Mutations of a nanobody directed at a bacterial DUF861 domain-containing protein

The site on this bacterial DUF861 domain-containing protein posed a problem of mixed chemistry. Acidic side chains lay among aromatic and aliphatic ones, so a binder had to cover nonpolar surface without stranding charged groups away from water. All structures and outcomes reported here were computed, and none was checked by experiment.

Target sequence: MAYWYVKFGYNYKENINMTTLTEKSGITLIKSGSFKLNDLSQLLNEPGLKSDMAEVAVTNNTNALTMGHFTMSPGVEFEYFYDSVEYKVITKGKIVVRDVAGNKYVAEVGDVLLFSPDVTVIFDAESDGEAIYTAHRQAAEDFAPAK

Starting nanobody: QVQLQESGGGLVQAGGSLRLSCAASGSGVSNRAMGWYRQAPGKEREFVAGITVLGKTKYADSVKGRFTISRDNAKNTVYLQMNSLKPEDTAVYYCAVDRNGLPIFSGNDYGLYFYWGQGTQVTVSS

In silico complex, binder last:
């Protein structure tokens, strides 16, 4: 079990459906690497994709904010449609994306990718990095940290 | 925010063909993946086929080689050409349009991640 799970004294899965992070008093520290990530190749049915992710609910449904961790290694690209605002802050290596017109964006450590609503983004196969993201939407149960 | 209008269901003899259509309108539909799920009586809804804006397709193993999905991006319409129909293809067929991400290919029922049509009945008699 990840360090984050032990530090909070909860089974994380049991609390994500009932309690958001902002319902706790004080300061919450989520240590780097504390999320057990999900294999995005299985979640997207994209064989060979080397990408993992997990997310947690930050606020309640009325003001839904979600934060998560994302990784990708080279080899296979994937498409993702955003129906809400999200941004990714690059924390390691690079994340390379394209729009549907083929324009390429290379984001490196410290860069921010901001995704507007109603856009399809192609995560390019040369991506080799990690990001933390914040999304203006409800957290998805299937994207919750793995047990 | 997304509206779906399905057509093309009906009764057909085994070995026959049907073509389903689903027209999508609303926010961002020109960039959304689209597809079809089906549900037979007493069974869970299952993935049939999906297609992305760039034309990438996926099919359930049970329909590969018999069904073809296509889309007309100018009309935001997805089609399912169903050939060599079998009695086990009998189900309500649901158009699905991606809400967020690319869950249409997952094979799971992500009800929270799709806009759904009303369903159209396909009945294949022997």
């Amino acid at each position: 079990m990840a360090y984050w799970y032990v530090k909070f004294g909860y089974n994380y899965k049991e609390n994500i459906n009932m309690t958001t992070l902002t319902e706790k008093s004080g300061i919450t520290l989520i240590k780097s690497g504390s999320f057990k990530l999900n294999d995005l190749s299985q979640l997207l049915n994209e064989p060979g994709l080397k990408s993992d992710m997990a997310e947690v609910a930050v606020t309640n449904n009325t003001n839904a904010l979600t934060m998560g961790h994302f990784t990708m290694s080279p080899g296979v690209e994937f498409e993702y449609f955003y129906d809400s605002v999200e941004y990714k802050v690059i924390t390691k290596g690079k994340i390379v994306v394209r729009d549907v017109a083929g324009n390429k964006y290379v984001a490196e450590v410290g860069d921010v990718l901001l995704f507007s609503p109603d856009v399809t983004v192609i995560f390019d196969a040369e991506s080799d990095g990690e990001a933390i993201y914040t999304a203006h939407r409800q957290a998805a149960e299937d994207f919750a940290p793995a047990k | 925010q997304v509206q779906l209008q399905e057509s093309g269901g009906g009764l057909v003899q085994a070995g026959g063909s049907l073509r389903l259509s689903c027209a999508a309108s609303g926010s961002g539909v020109s960039n959304r993946a689209m597809g079809w799920y089906r549900q037979a009586p007493g069974k869970e809804r299952e993935f049939v086929a999906g297609i992305t804006v760039l034309g990438k397709t996926k099919y359930a193993d049970s329909v590969k080689g018999r069904f073809t999905i296509s889309r007309d991006n100018a009309k935001n319409t997805v089609y399912l050409q169903m050939n060599s129909l079998k009695p086990e293809d009998t189900a309500v067929y649901y158009c699905a349009v991606d809400r967020n991400g690319l869950p249409i290919f997952s094979g799971n029922d992500y009800g929270l991640y799709f806009y759904w049509g009303q369903g159209t009945q396909v009945t294949v008699s022997s």

Residues were numbered sequentially along each chain, not by an antibody scheme. Of the nanobody's three binding loops, CDR1 met target F81, D118 and T120, CDR2 met target N45, E46, E79 and I122, and CDR3 reached target N45, F81, A140 and D142. Each trial mutated the best binder so far, called the reference, and was compared with it.

Trial 1 combined N100L and Y113M in CDR3. N100 had grazed target Y80, F81, D83 and R137, while Y113 had rested against target A140. With these mutations, the binder was expected to bind less tightly. No reliable bound arrangement emerged. Losing either the polar amide or the aromatic ring could have been responsible.

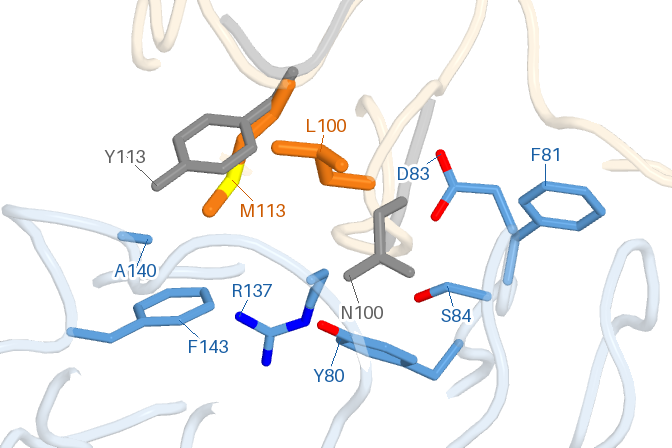
N100L and Y113M overlaid on the reference pose near target F81, D83 and A140, with old side chains gray, new ones orange and target residues blue. Dashes in these pictures mark polar contacts in a single prediction; the description keeps to bonds found in a majority of the models.

Trial 2 made K56Y in CDR2, where the lysine had formed a salt bridge with target E46. There was reason to expect much weaker binding. The variant could not be placed with confidence, probably because a neutral, bulky ring could not replace the charge pairing.

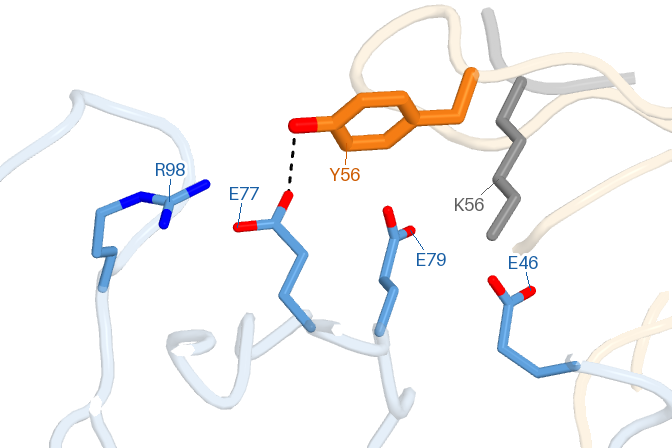
K56Y with target E46, E77, E79 and R98.

Trial 3 paired F105S with N108Q in CDR3. The backbone of F105 had hydrogen-bonded to target N45, and N108 had no consistent partner. According to the model, the pair likely had little effect on binding, and it was not kept. S105 brushed target L44, Q108 brushed target Q42 and L43, and the backbone of binder G101 gained a hydrogen bond to target Y80. That gain may have offset the bond lost at position 105.

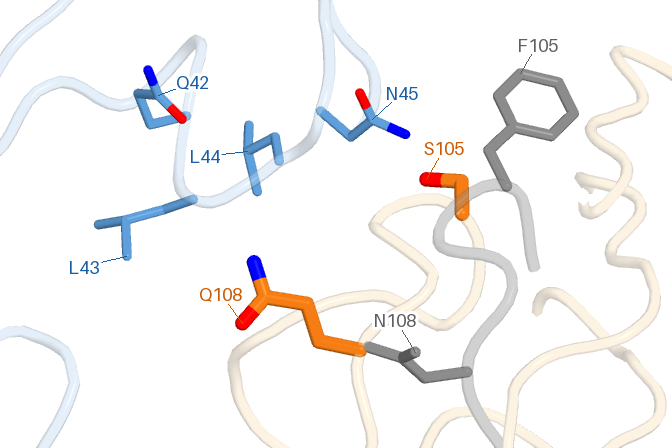
F105S and N108Q with target Q42, L43, L44 and N45.

Trial 4 introduced T52V in CDR2 and R99E in CDR3. T52 had lain against target E79 and hydrogen-bonded to it, while R99 had lightly touched target F81 and D83. Following these mutations, the complex was predicted to be far less stable. Its geometry was uncertain. Valine lacked the bonding hydroxyl, and glutamate brought negative charge toward an aspartate, so either could have contributed.

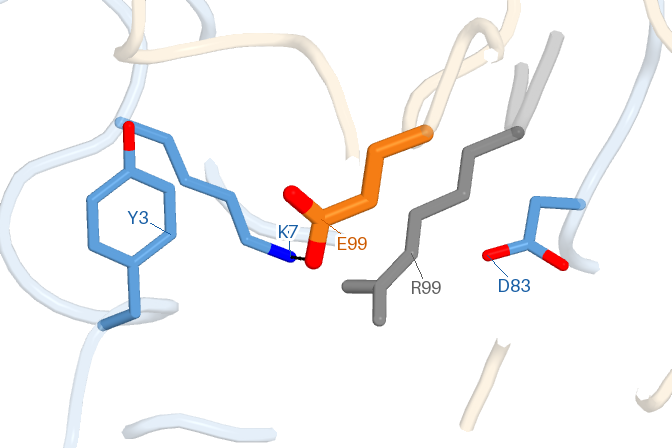
R99E with target Y3, K7 and D83.

Trial 5 joined R32V in CDR1 with G101I in CDR3. R32 had leaned on target F81 and formed a salt bridge with target D118, and G101 had shared a backbone hydrogen bond with the same phenylalanine. The modelled complex was likely much looser than that of the reference. No dependable pose was found. A lost charge pair and a crowded backbone were both plausible causes.

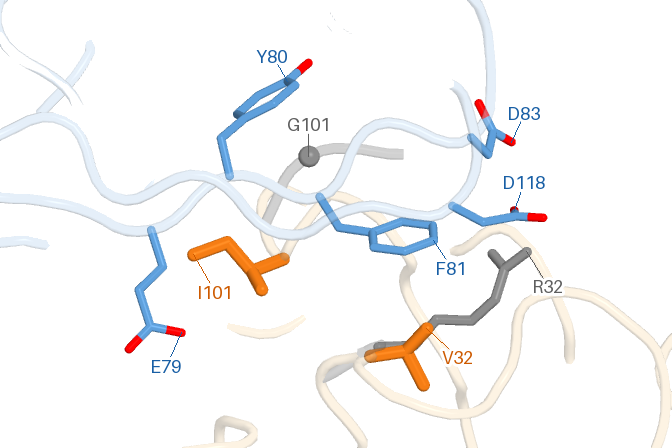
R32V and G101I overlaid on the reference pose near target Y80, F81 and D118.

Trial 6 made G101E alone, at the glycine bonded to the backbone of target F81. With this mutation, the binder was expected to bind far less tightly. Its placement was unresolved. The close approach of the two backbones may have left no room for a side chain, or required a conformation that glycine adopts most easily.

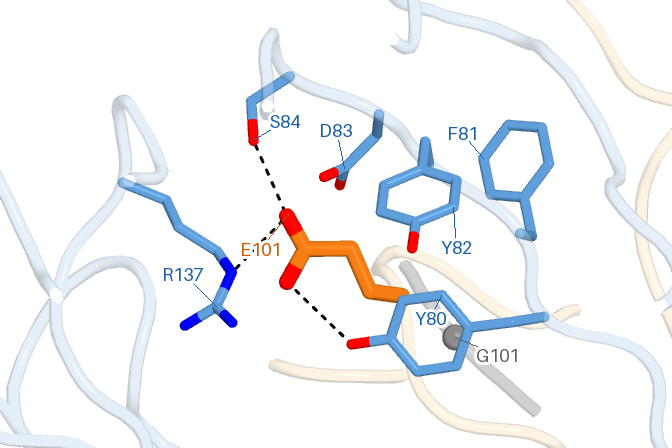
G101E with target Y80, F81, D83 and R137.

Trial 7 combined L54H in CDR2 with G101M. L54 had sat against target E79 and I122, and G101 had bonded to target F81. The calculation gave reason to expect much weaker binding. New contacts could not be assigned. The result fitted a need for glycine at 101, although the more polar histidine could also have disturbed packing.

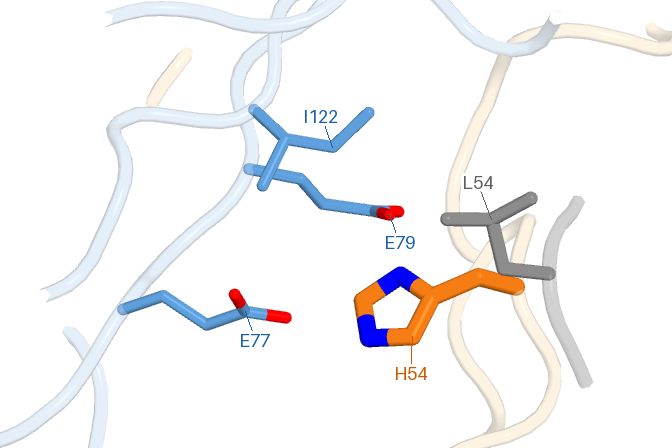
L54H with target E77, E79 and I122.

Trial 8 made S27G in CDR1 and L102S in CDR3. S27 had hydrogen-bonded to target D118, and L102 had skimmed target L44 and Y80. From what the model indicated, the pair likely diminished binding. No clear binding mode remained. The cost could have come from the missing hydroxyl, the reduced nonpolar surface or both.

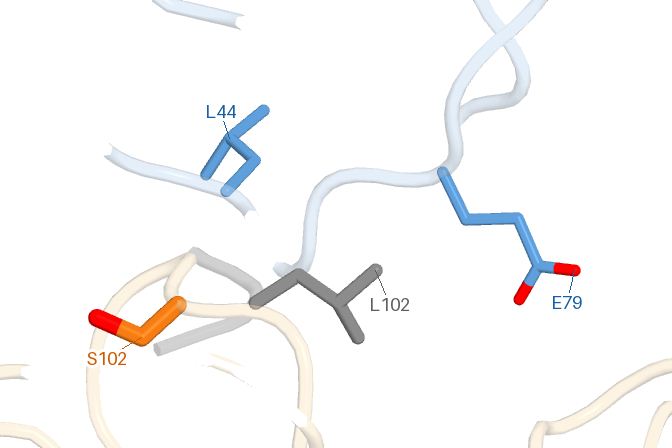
L102S with target L44 and E79.

Trial 9 tested S106G in CDR3, where serine had made only glancing contact with target L43, L44 and N45. Following the mutation, the complex was predicted to be less stable. It had no well-defined pose. Such light contacts did not explain the loss, though glycine may have made the loop too flexible.

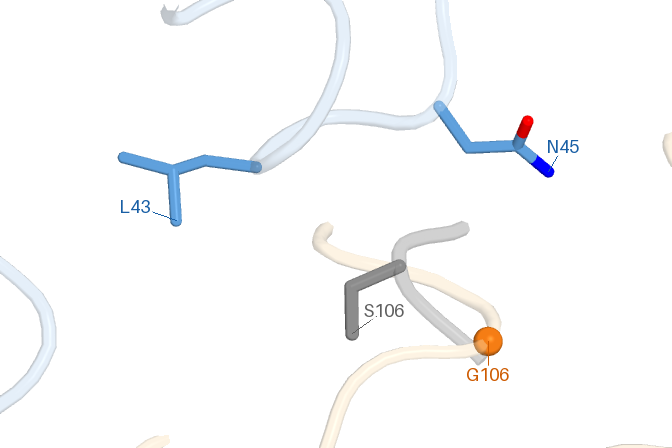
S106G overlaid on the reference pose near target L43 and N45.

Trial 10 made R32T alone, replacing the arginine that had engaged target F81 and D118. The computed complex was likely far looser than with the reference. The binder could not be positioned reliably. A short, neutral threonine presumably could neither cover the ring nor pair with the carboxylate, a limitation that valine shared.

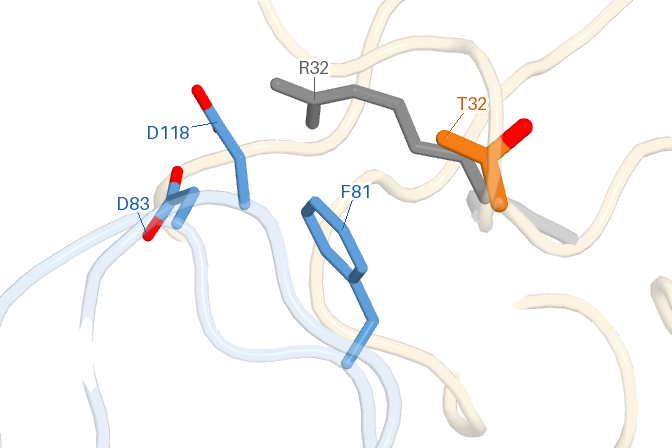
R32T overlaid on the reference pose near target F81, D83 and D118.

Trial 11 paired G28A in CDR1 with F105S. G28 had only just reached target F81 and D118, and the F105 backbone had bonded to target N45. With both mutations, the binder was expected to bind more tightly, and it replaced the starting design as the reference. A28 now pressed against target D118, while S105 lightly touched target L44 and N45. Binder G101 gained a hydrogen bond to target Y80, binder Y113 gained one to target D142, and binder L102 settled against target L43. The added methyl may have filled a small gap while CDR3 adjusted, but neither mutation was tested alone.

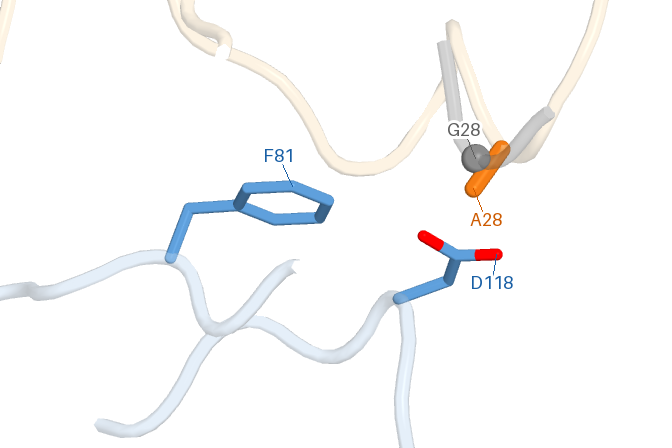
G28A with target F81 and D118.

Trial 12 added T52R and S106I to this new reference. T52 had contacted and hydrogen-bonded to target E79, and S106 had come to rest on target L44. There was reason to expect weaker binding. The pose shifted, with R52 lying against target E46 and E79 and forming a salt bridge with the former, and I106 covering target L43 and L44. Binder L54 exchanged target E79 for V100, G101 lost its bond to target Y80, and L102 left target D142. The larger side chains apparently made their contacts at the expense of the wider fit.

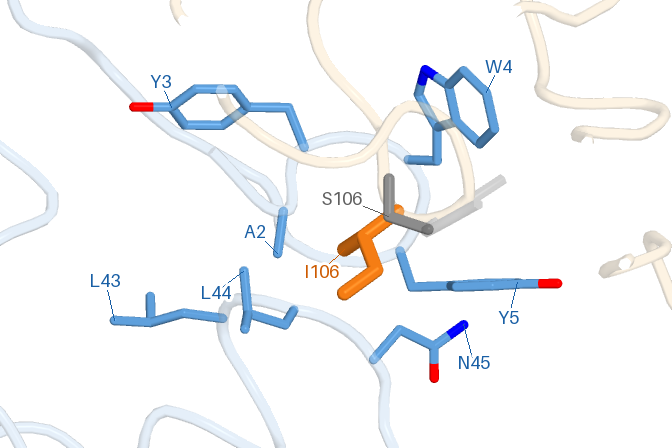
S106I with target residues including L43, L44 and N45.

Trial 13 made S106N alone, at the serine resting on target L44. By the model's account, this likely diminished binding. N106 kept that contact, but binder G101 lost its bond to target Y80, and binder L102 parted from target L43 and D142. Even a modest increase in size seemed to displace other parts of CDR3.

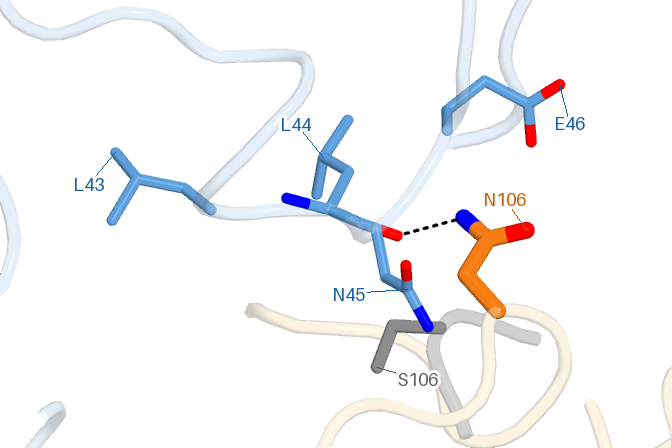
S106N with target L43, L44, N45 and E46.

Trial 14 tested Y113K. The tyrosine had lain against target D142 and hydrogen-bonded to both its backbone and its side chain. After the mutation, the complex was predicted to be less stable. K113 formed a salt bridge with that aspartate, but binder G101 lost target Y80, and binder L102 lost target L43 and D142. A charge pair was apparently a poor substitute for a ring and hydroxyl that helped seat the loop.

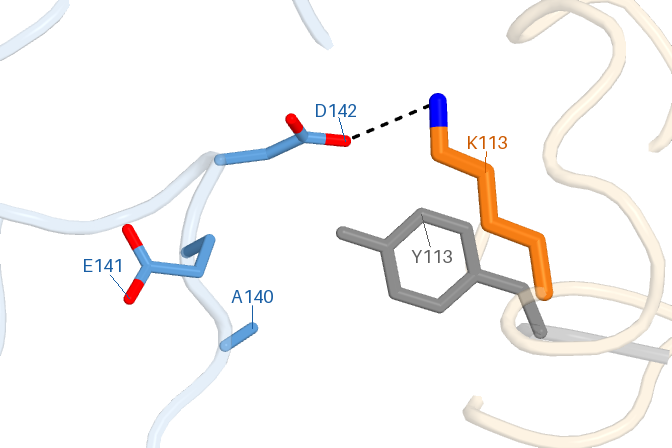
Y113K with target A140, E141 and D142.

Trial 15 combined G101V and S106N. The glycine backbone had bonded to target Y80, and the serine had contacted target L44. The predicted complex was likely much looser than that of the reference. No trustworthy pose resulted. Because S106N alone had cost less, valine at 101 probably added to the damage.

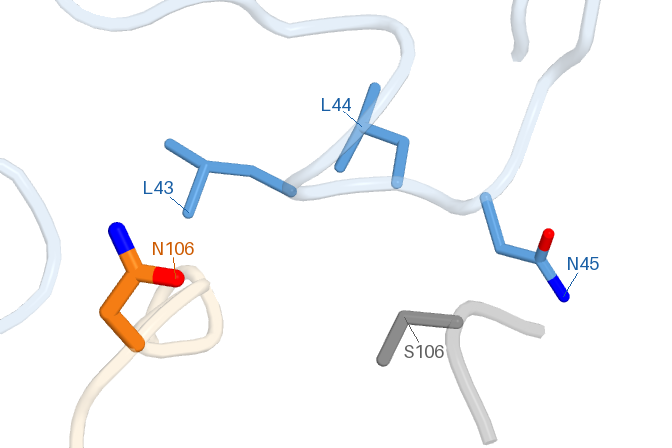
S106N overlaid on the reference pose near target L43, L44 and N45.

Trial 16 made A28S, adding a hydroxyl to the methyl that had met target D118. With this mutation, the binder was expected to bind less tightly. S28 held no lasting contact, binder S27 lost its hydrogen bond to target D118, and binder N31 came away from target F81. The hydroxyl may have preferred water, unsettling its neighbours in CDR1.

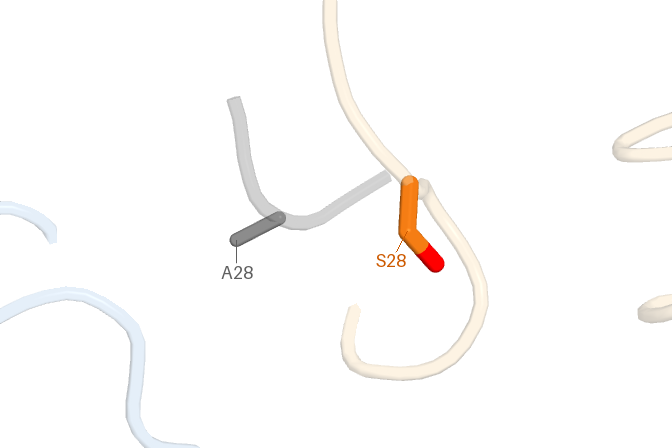
A28S with the reference overlaid on the new pose and no target residue near enough to draw.

Trial 17 tested K58M in CDR2. The lysine had hydrogen-bonded to the backbone of target L44 and N45 and formed a salt bridge with target E46. There were grounds to expect far weaker binding. The bound arrangement was undetermined. Methionine had a similar shape but no ammonium group, suggesting that the charged tip did the work.

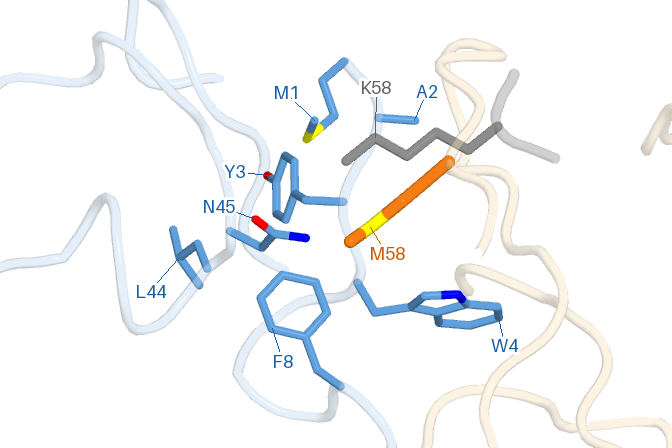
K58M with target residues including W4, F8, L44 and N45.

Trial 18 made Y110R in CDR3, where the tyrosine had only marginal contact with target D142 in the reference. The model indicated that the mutation likely enhanced binding greatly, and it was kept. R110 itself still only grazed that aspartate, while the backbone of binder S105 gained a hydrogen bond to target N45. These contacts did not account for so large a gain. Longer-range attraction between arginine and the acidic surface was one possible reason.

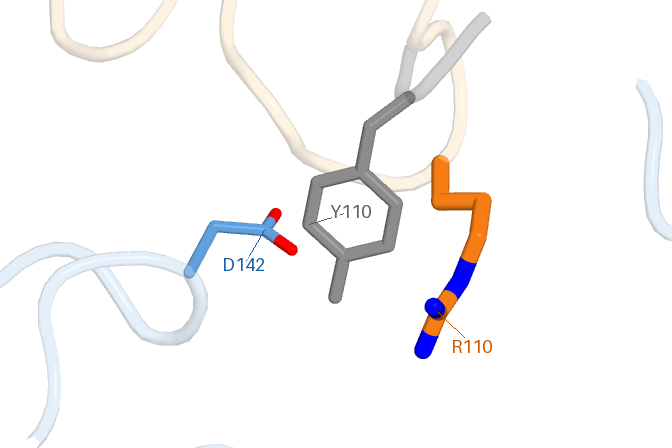
Y110R near target D142, with the reference overlaid on the new pose.

The best design overall carried G28A, F105S and Y110R. Its interface was modelled with confidence, and it was predicted to bind far better than the starting nanobody.

Final nanobody: QVQLQESGGGLVQAGGSLRLSCAASGSAVSNRAMGWYRQAPGKEREFVAGITVLGKTKYADSVKGRFTISRDNAKNTVYLQMNSLKPEDTAVYYCAVDRNGLPISSGNDRGLYFYWGQGTQVTVSS

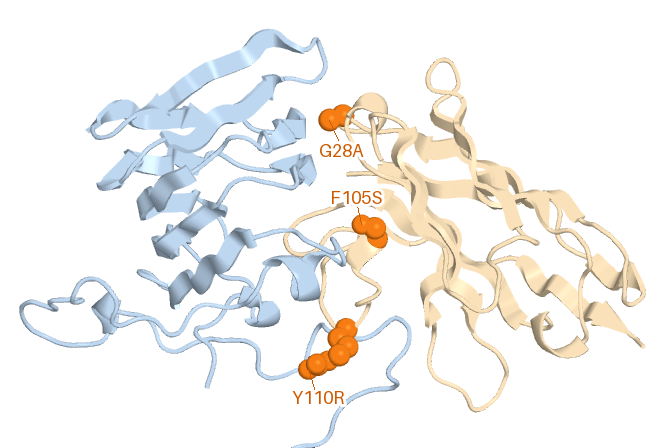
The whole final complex, with the target pale blue, the binder pale orange and the side chains that differ from the start as orange spheres.

Taken together, the predictions favored positive side chains facing the target's acids: arginine at binder position 32 for target D118 and F81, lysines at 56 and 58 for target E46, and arginine at 110 near target D142. Charge was not enough everywhere, since tyrosine outperformed lysine at 113, and the variant with arginine at 52 and isoleucine at 106 fell behind despite a new salt bridge. At close approaches they favored particular small residues, namely glycine at 101, serine at 106 and alanine over serine at 28. Binder S27, N31, T52 and N108 supplied hydrogen bonds, and L54, L102 and P103 covered nonpolar patches, although none of these was tested singly. Position 105 bonded through its backbone with either phenylalanine or serine. The predictions weighed most heavily against removing the charge at 32, 56 or 58 and against adding a side chain at 101, and they also disfavored local gains that displaced the rest of CDR3.